# Reshaping a nanobody against a Variovorax DUF1488 protein

The starting design is a 126-residue nanobody that sits across a strand and a helix of its target, a DUF1488 domain-containing protein from Variovorax. Every structure and binding outcome here is computed, not measured.

Target: MEYDRDSTRLSYHGWEIRSHLTSASFDGTVAAGAMLYFEEACQCHIISCRQFANAGDAIQAIETRASLWIDDRESHPRTSYVEPSLLS

Starting design: EVQLVESGGGLVQPGGSLRLSCAASGRTSGLYSMAWFRQAPGQEREFVAGIRVPLGMTLYADSVRGRFTNSRDNSKNTLYLQMNSLRAEDTAVYYCAATTTPPSSYGQSPSDYDYWGQGTLVTVSS

A model of the two together, with the target as the first chain:
């Protein structure tokens, strides 16, 4: 029995993006999801409702979304406690 | 059109290191992904490592993960493959590949790539 469970393990800024196609709809369109790992632990699971006509576009979209999530996390203060509503 | 020229191949002892380069020229502004493949005699081309352009997201075949490092200099449109802890089974012709379209096989199949270099031979003596 052969599985290709982690064939899309992209490395980005110390994170690992594991992308996969999530479903095929009745009309043959596809969507993708991604699990974002840091230090071997899944920190985020991105699921997109957006459907595409082909797998390449779905994969590109989820990889882009993952990179934006990672970039946002890396560019903000490395604290999880800053709450703008507490300052006003 | 994109042209790819590999360099840096050669003979190296097991456990040694080698660095491959792939210079891309032509219409490189639309590049989406680049990769290294290798082909040993009597074998099909095998995915080695890939990179998404321009953000530099990298991926590796399980057989080379931890030993090979893929990187790209965006200003020079040059892809590098640093190969460490080389083994006899790494002996192959290494090919650089590129595409301007999102790959349907995650960028791990030869059919995902439109442009190919001529290859550079890496020999790891046993």
């Amino acid at each position: 029995m052969e599985y290709d469970r982690d064939s899309t393990r992209l490395s980005y800024h110390g994170w690992e993006i594991r992308s996969h196609l999530t479903s095929a709809s009745f009309d043959g369109t596809v969507a993708a999801g991604a699990m974002l790992y840091f230090e071997e632990a899944c920190q985020c699971h991105i699921i997109s409702c957006r459907q595409f006509a082909n797998a390449g576009d779905a994969i590109q979209a989820i990889e882009t979304r993952a990179s934006l999530w990672i970039d946002d996390r890396e560019s903000h203060p490395r604290t999880s406690y800053v709450e703008p509503s507490l300052l006003s | 059109e994109v042209q790819l020229v590999e360099s840096g191949g050669g003979l190296v002892q097991p456990g040694g290191s080698l660095r491959l380069s792939c210079a891309a020229s032509g219409r490189t502004s639309g590049l989406y992904s680049m990769a290294w493949f290798r082909q040993a005699p009597g074998q099909e081309r095998e995915f080695v490592a890939g990179i998404r352009v321009p953000l530099g997201m990298t991926l590796y075949a399980d057989s080379v993960r931890g030993r090979f490092t893929n990187s790209r200099d965006n200003s020079k449109n040059t892809l590098y493959l640093q190969m460490n802890s080389l083994r006899a089974e790494d002996t192959a012709v290494y090919y650089c590949a590129a595409t301007t379209t999102p790959p349907s096989s995650y960028g791990q199949s030869p059919s995902d790539y439109d442009y190919w270099g001529q290859g550079t031979l890496v020999t790891v003596s046993s």

Numbering is sequential along each chain, with no antibody scheme. In CDR2, Thr58 pairs backbone to backbone with target Ser11, while Arg52, Met57 and Leu59 gather around target Leu10. Met57 also meets target Tyr12, and Arg52 forms a salt bridge with Glu63 on the target helix.

In CDR1, Tyr32 rests against target Gln60 and hydrogen-bonds to Glu63. CDR3 lays Pro102 on target Gly56 and Gln60 and Tyr106 on target Thr8 and Ile59, while Gln108 hydrogen-bonds to the backbone of target Ser7. Framework Arg65 lies near another positive charge, target Arg9. This design is the first reference.

## Thr58Leu/Ser104Asp

Would Thr58Leu/Ser104Asp make the binder better? Probably not; it looks far worse. In the reference, Thr58 pairs with the target strand and Ser104 grazes the target helix at Ala55, Gly56 and Ile59. The candidate has no reliable pose, so contacts cannot apportion the blame.

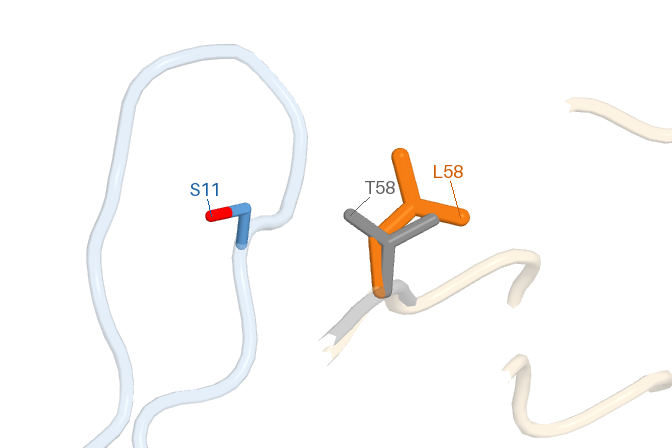
Thr58Leu is overlaid on the reference pose near target Ser11, with the old side chain gray, the new one orange and the target blue. Here and below, any dashes link polar atoms that lie close in one sampled model; some don't hold up in repeat predictions, and the text doesn't count them.

## Ser104Glu/Tyr106Phe

Would Ser104Glu/Tyr106Phe compromise the binder's hold? Yes, probably severely. Position 104 gains a charge beside the target helix, and the ring lying on target Thr8 and Ile59 loses its hydroxyl. No convincing complex emerges, and either mutation could be responsible.

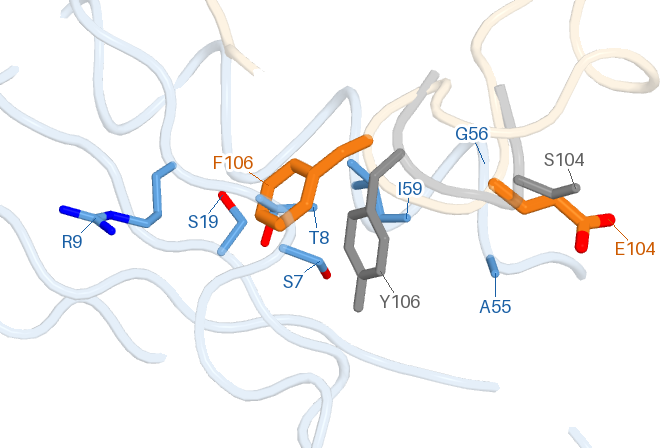
Ser104Glu/Tyr106Phe is overlaid on the reference pose near target Thr8, Ala55, Gly56 and Ile59.

## Ser104Asp

Does Ser104Asp alone improve recognition of the target? No, predicted recognition worsens sharply. Replacing this lightly touching serine is enough to leave the pose uncertain. In this design, the carboxylate may lose contact with water and get too little in return.

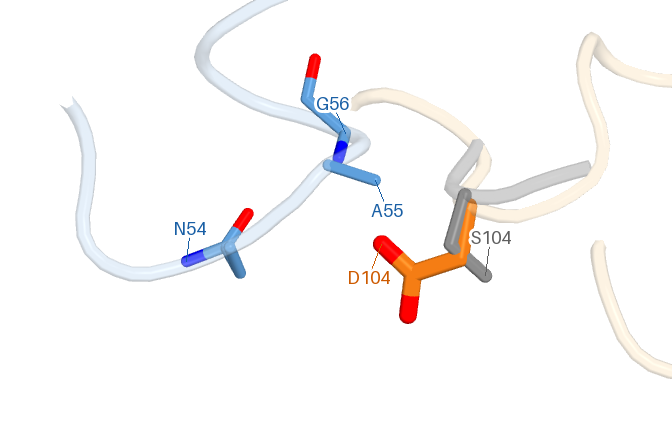
Ser104Asp is overlaid on the reference pose beside target Asn54, Ala55 and Gly56.

## Arg52Met/Ser104Trp

Is Arg52Met/Ser104Trp harmful or helpful to the complex? Very harmful, the prediction says. Methionine cannot keep the salt bridge to target Glu63, and tryptophan may crowd the helix that serine only brushes. Without a dependable pose, both explanations remain guesses.

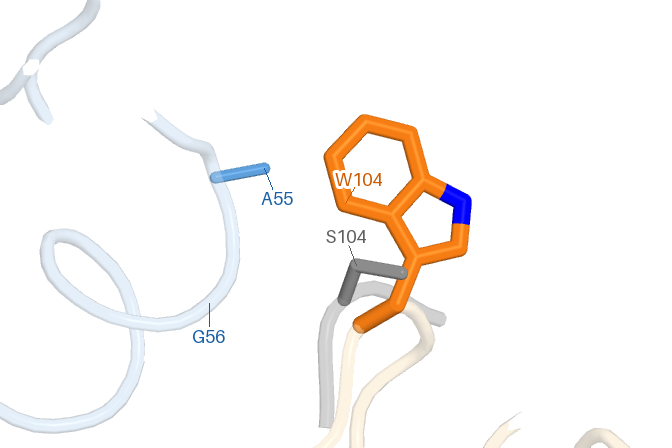
Ser104Trp is overlaid on the reference pose beside target Ala55 and Gly56.

## Tyr32His

Would the Tyr32His variant bind better or worse than the reference? It is predicted to bind better. Histidine trades tyrosine's packing on target Gln60 and hydrogen bond to Glu63 for a hydrogen bond to Gln60. Binder Met57 also gains contact with target Ile17, Glu63 and Ser67, suggesting that the smaller ring lets CDR2 settle in. Tyr32His joins the reference.

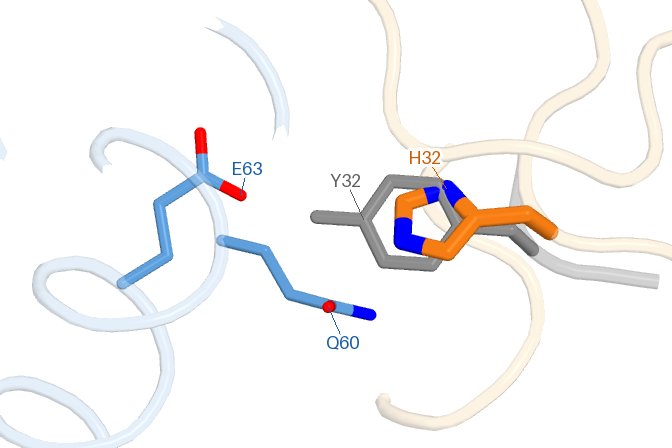
Tyr32His is shown with target Gln60 and Glu63.

## Leu59Trp/Tyr106His

Would Leu59Trp/Tyr106His improve the binder? Probably not; it looks worse. Tryptophan meets target Leu10, as leucine does. In the reference, Tyr106 now touches target Thr8, His20 and Ile59 and hydrogen-bonds to the Leu21 backbone, whereas the shorter histidine lies along target Asp6, Ser7 and Thr8. Binder His32 also loses its bond to target Gln60. These losses may explain the decline, though neither mutation is isolated.

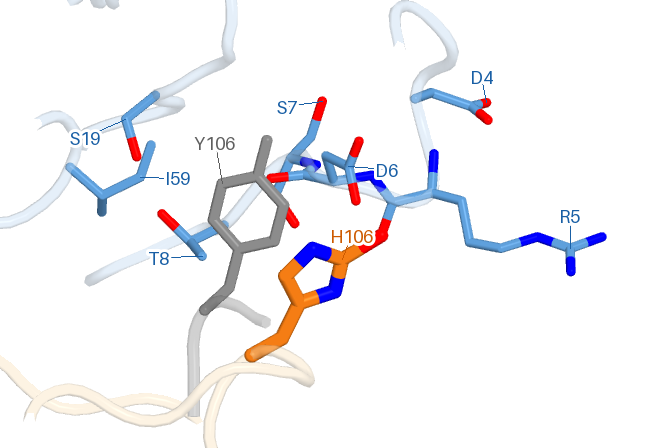
Tyr106His is shown with target Asp6, Ser7, Thr8 and Ile59.

## Met57Ala

Would Met57Ala loosen the binder's hold? Yes, probably by a lot. Alanine keeps target Leu10 and Tyr12 but falls short of Ile17, Glu63 and Ser67, and binder Tyr106 loses target His20. Methionine's long, flexible side chain seems to fill the space between strand and helix as a methyl group cannot.

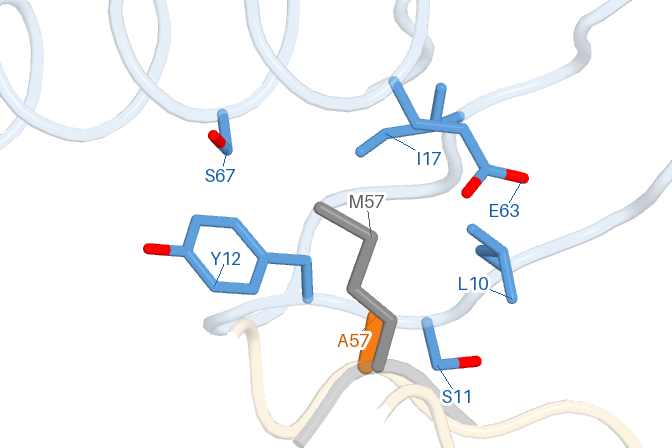
Met57Ala is shown with target Leu10, Tyr12, Ile17, Glu63 and Ser67.

## Tyr106Arg

Does Tyr106Arg confer better recognition? No, modelled recognition is far poorer. Arginine makes a salt bridge with target Asp6 but gives up tyrosine's contacts with Thr8, His20, Leu21 and Ile59. Binder Met57 also slips off target Ser67. The new charge pair apparently cannot repay the lost packing.

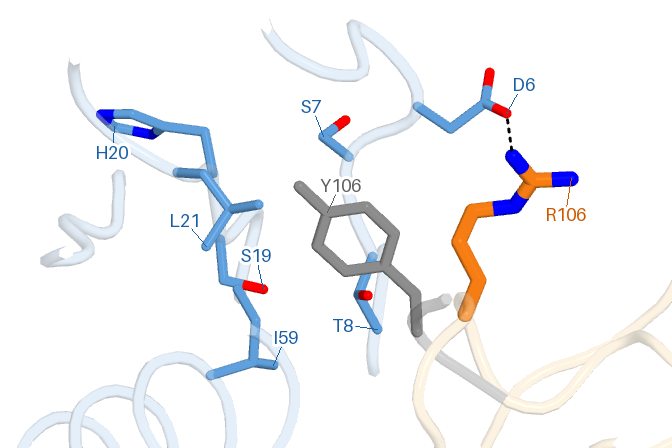
Tyr106Arg is shown with target Asp6, Thr8, His20, Leu21 and Ile59.

## Leu55Ile/Leu59Phe

Does Leu55Ile/Leu59Phe harm or help the complex? It is predicted to harm it. Isoleucine presses against target Tyr12 and Ser67, which Leu55 only skims, and phenylalanine keeps the contact with target Leu10. The contacts do not explain this loss.

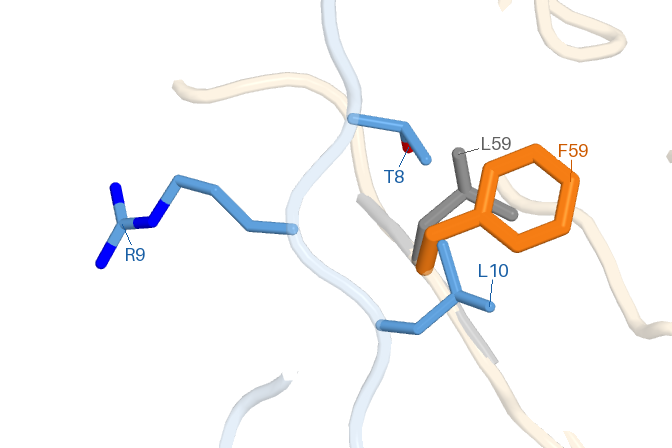
Leu59Phe is shown with target Thr8, Arg9 and Leu10.

## Leu55Trp

Would the Leu55Trp variant bind better or worse than the reference? Worse, by prediction. Tryptophan turns a glancing touch into packing against target Tyr12, Thr64 and Ser67, with a hydrogen bond to Ser67. Binder Tyr106 adds a bond to the target Ser7 backbone. Whatever the cost is, these added contacts do not reveal it.

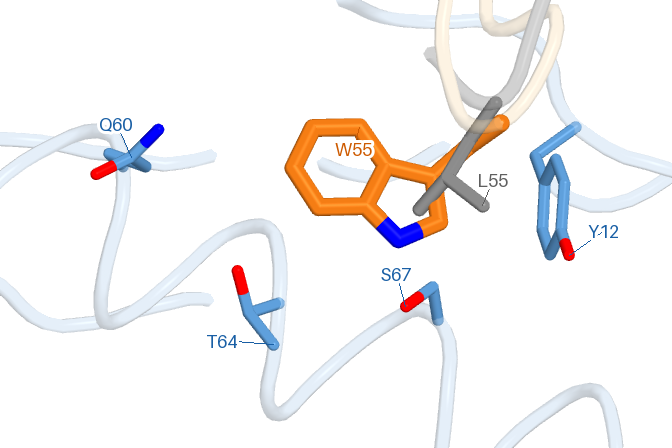
Leu55Trp is shown with target Tyr12, Gln60, Thr64 and Ser67.

## Ser104Asp/Gln108Tyr

Would Ser104Asp/Gln108Tyr make the binder better? Probably, yes. Where Gln108 now only brushes target Ser7 and Thr8, tyrosine lies against Arg5 and Thr8 and hydrogen-bonds to Thr8 and the Arg9 backbone. Asp104 replaces serine's faint contact with a hydrogen bond to the backbone of target Gly56, near the start of the helix, where carboxylates are often welcome.

Ser104Asp alone fares badly in the starting design, so it may need support from Tyr108, His32 or both. Both new mutations are carried forward.

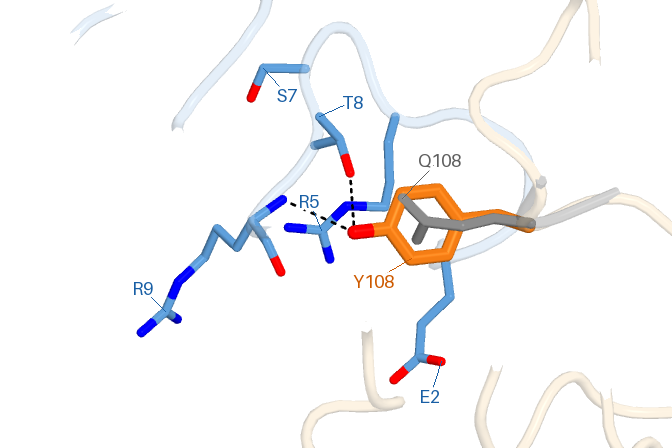
Gln108Tyr is shown with target Arg5, Ser7, Thr8 and Arg9.

## Thr58Asp/Pro102Tyr

Would Thr58Asp/Pro102Tyr compromise the hold? Yes, most likely badly. A charge arrives where the binder pairs with target Ser11, and a bulky ring replaces the rigid proline against target Gly56 and Gln60. Either could upset the fit, but the candidate cannot be placed reliably.

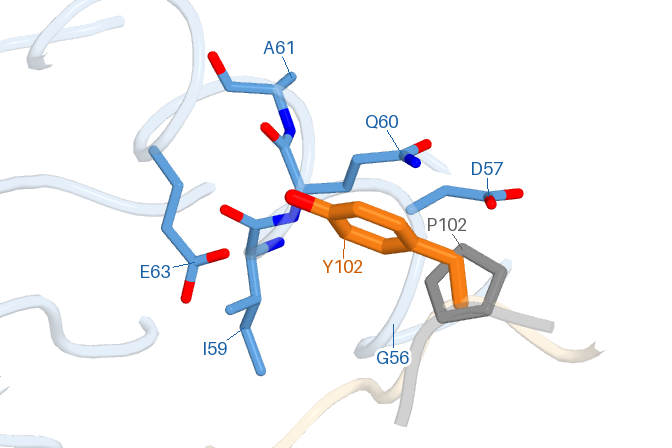
Pro102Tyr is overlaid on the reference pose near target Gly56, Asp57 and Gln60.

## Leu55Phe/Tyr106Lys

Does Leu55Phe/Tyr106Lys improve recognition? No, computed recognition drops steeply. Phe55 builds leucine's light touch into packing on target Tyr12, Thr64, Ser67 and Leu68. Reference Tyr106 spans target Asp6, Ser7, Thr8, His20, Leu21 and Ile59, of which lysine keeps only Ser7. Binder His32 gains packing on target Gln60, while Met57 loses target Ser67. The vacated site at 106 is a plausible cause, though Phe55 may contribute.

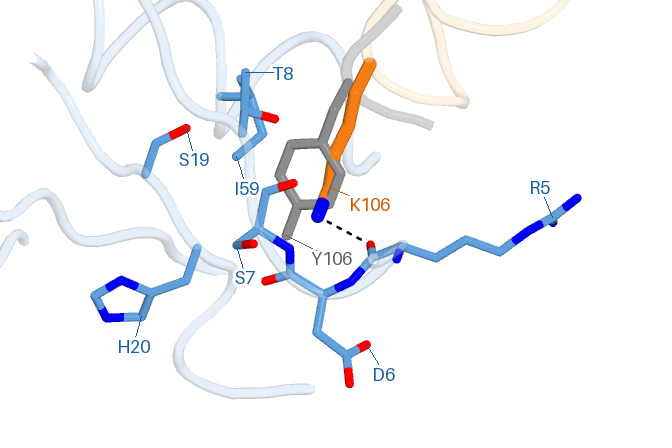
Tyr106Lys is shown with target Asp6, Ser7, Thr8, His20 and Ile59.

## Gly56Ala

Is Gly56Ala harmful or helpful? It is expected to be very harmful. The binder's glycine just grazes target Ser11, and alanine finds no stable contact. The pose shifts, and binder Tyr108 loses target Arg5. Glycine may allow a backbone turn in CDR2 that alanine resists.

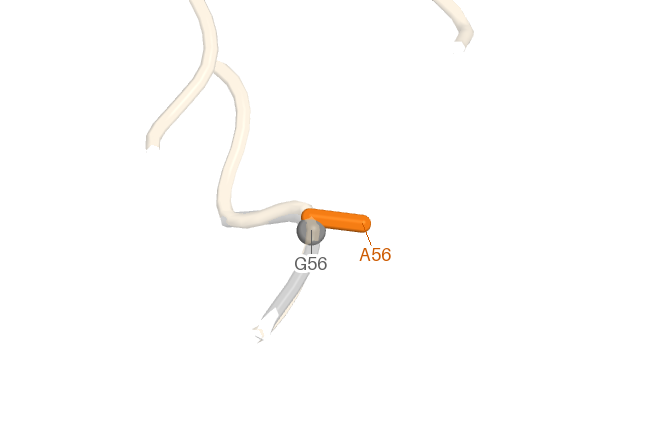
Gly56Ala is shown with the old binder overlaid on the new pose.

## Arg52Tyr/Tyr106Met

Would the Arg52Tyr/Tyr106Met variant bind better or worse than the reference? It is predicted to bind far worse. The mutations remove the charge that pairs with target Glu63 and the tyrosine that hydrogen-bonds to the target backbone at Asp6 and Leu21. No trustworthy pose remains to show which matters more.

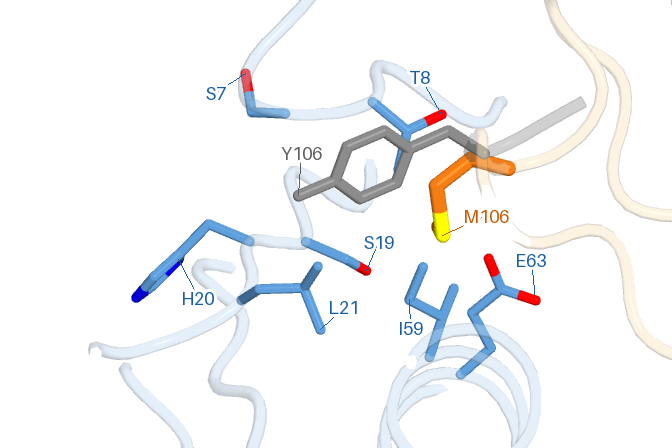
Tyr106Met is overlaid on the reference pose near target Thr8, His20, Leu21 and Ile59.

## Thr58His/Pro103Thr

Would Thr58His/Pro103Thr give a better binder? Probably not; it looks much worse. Histidine might disturb the backbone pairing with target Ser11. Pro103 hardly meets target Gly56 and Ile59, but it may stiffen CDR3. The pose is too uncertain to check either idea.

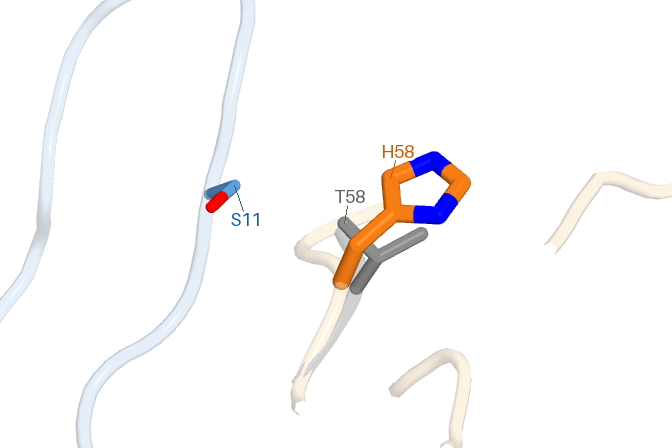
Thr58His is overlaid on the reference pose beside target Ser11.

## Tyr106Val

Would Tyr106Val weaken the hold? Yes, probably greatly. Valine keeps target Thr8 and Ile59 but loses Asp6, Ser7, His20 and Leu21, backbone hydrogen bonds included. Binder Ala61 picks up target Tyr3, while Tyr108 loses target Arg5. Valine appears too short to span this site.

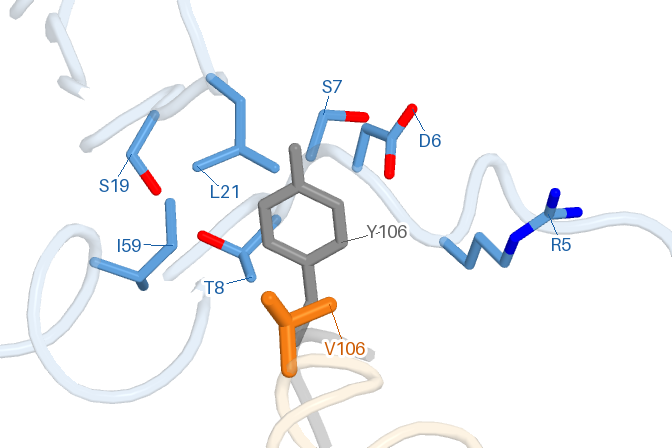
Tyr106Val is shown with target Asp6, Ser7, Thr8, Leu21 and Ile59.

## Tyr106Asn/Tyr108Glu

Does Tyr106Asn/Tyr108Glu confer improved recognition? No, predicted recognition is far worse. The rings covering the target from Arg5 to Arg9 give way to smaller polar side chains, and no clear pose results. Lost packing is a likely reason.

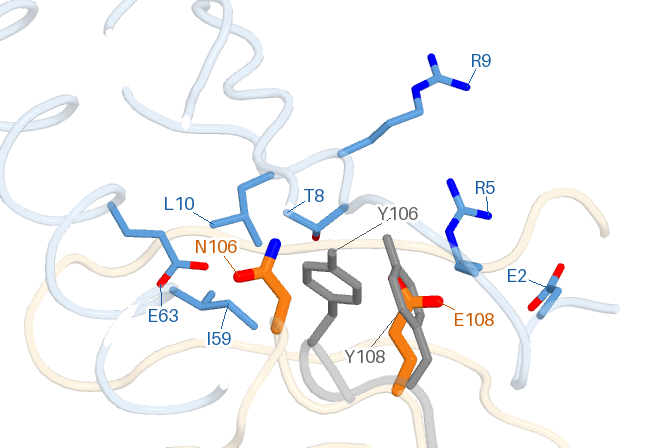
Tyr106Asn/Tyr108Glu is overlaid on the reference pose near target Arg5, Thr8, Arg9 and Ile59.

## Leu59Phe/Tyr106Leu

Is Leu59Phe/Tyr106Leu harmful or helpful to the complex? Helpful, according to the prediction. Phe59 stays on target Leu10. Leu106 gives up tyrosine's hydrogen bonds and its packing on target Thr8, His20 and Leu21, but keeps Asp6, Ser7 and Ile59 and adds Arg5 and Ala55. Binder Arg65 now rests against target Arg9.

Leucine, uncharged and longer than valine, may fit well between the target's loop and helix. Neither mutation is tested alone, so the credit goes to the pair, and both are kept.

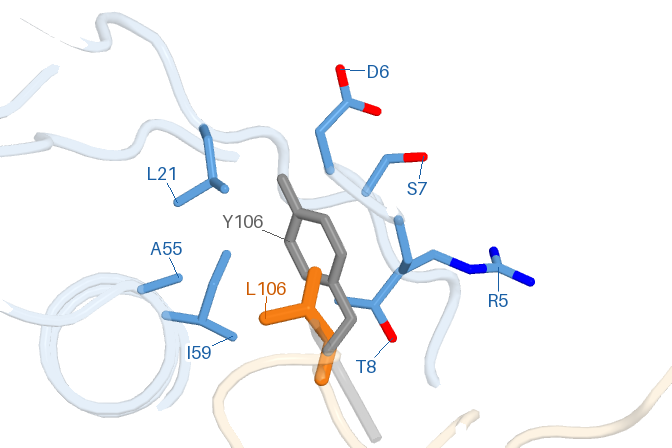
Tyr106Leu is shown with target Arg5, Asp6, Ser7, Ala55 and Ile59.

## Tyr32His/Leu59Phe/Ser104Asp/Tyr106Leu/Gln108Tyr

The best design combines these mutations and is predicted to be far better than the start, with a confidently modelled interface.

Final design: EVQLVESGGGLVQPGGSLRLSCAASGRTSGLHSMAWFRQAPGQEREFVAGIRVPLGMTFYADSVRGRFTNSRDNSKNTLYLQMNSLRAEDTAVYYCAATTTPPDSLGYSPSDYDYWGQGTLVTVSS

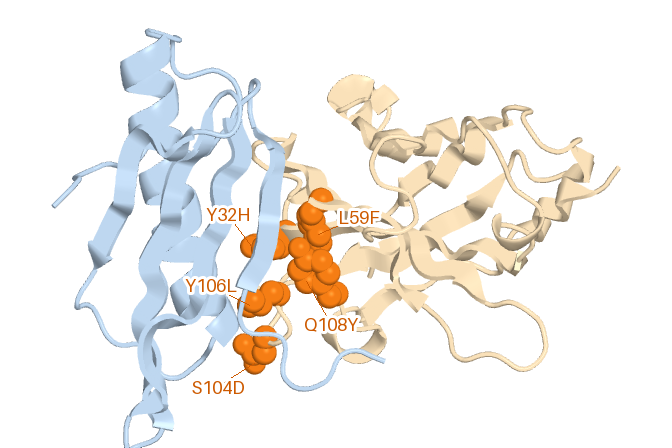
The final complex shows the target in pale blue, the binder in pale orange and the mutated side chains as orange spheres.

## What this target wants from a binder

In CDR2, the predictions favor a long, flexible hydrophobic side chain at 57, where methionine links the target's strand and helix, and glycine at 56. They also favor keeping Arg52 opposite target Glu63, Thr58 paired with target Ser11, and the CDR3 prolines at 102 and 103, although each of these is only ever mutated alongside another position. Leucine or phenylalanine at 59 covers target Leu10.

Around that core, the favored design has a compact hydrogen-bonding residue, His32, facing target Gln60, and an aromatic one, Tyr108, along target Arg5, Thr8 and Arg9. Asp104 succeeds only in designs that have both. Position 106 seems to need an uncharged side chain that reaches target Ile59 and packs broadly around it: tyrosine, or leucine together with Phe59.

The predictions argue against shortening Met57, replacing binder Gly56, and putting a positive charge or a short side chain at 106. Extra bulk at 55 is also disfavored, even though it touches more of the target.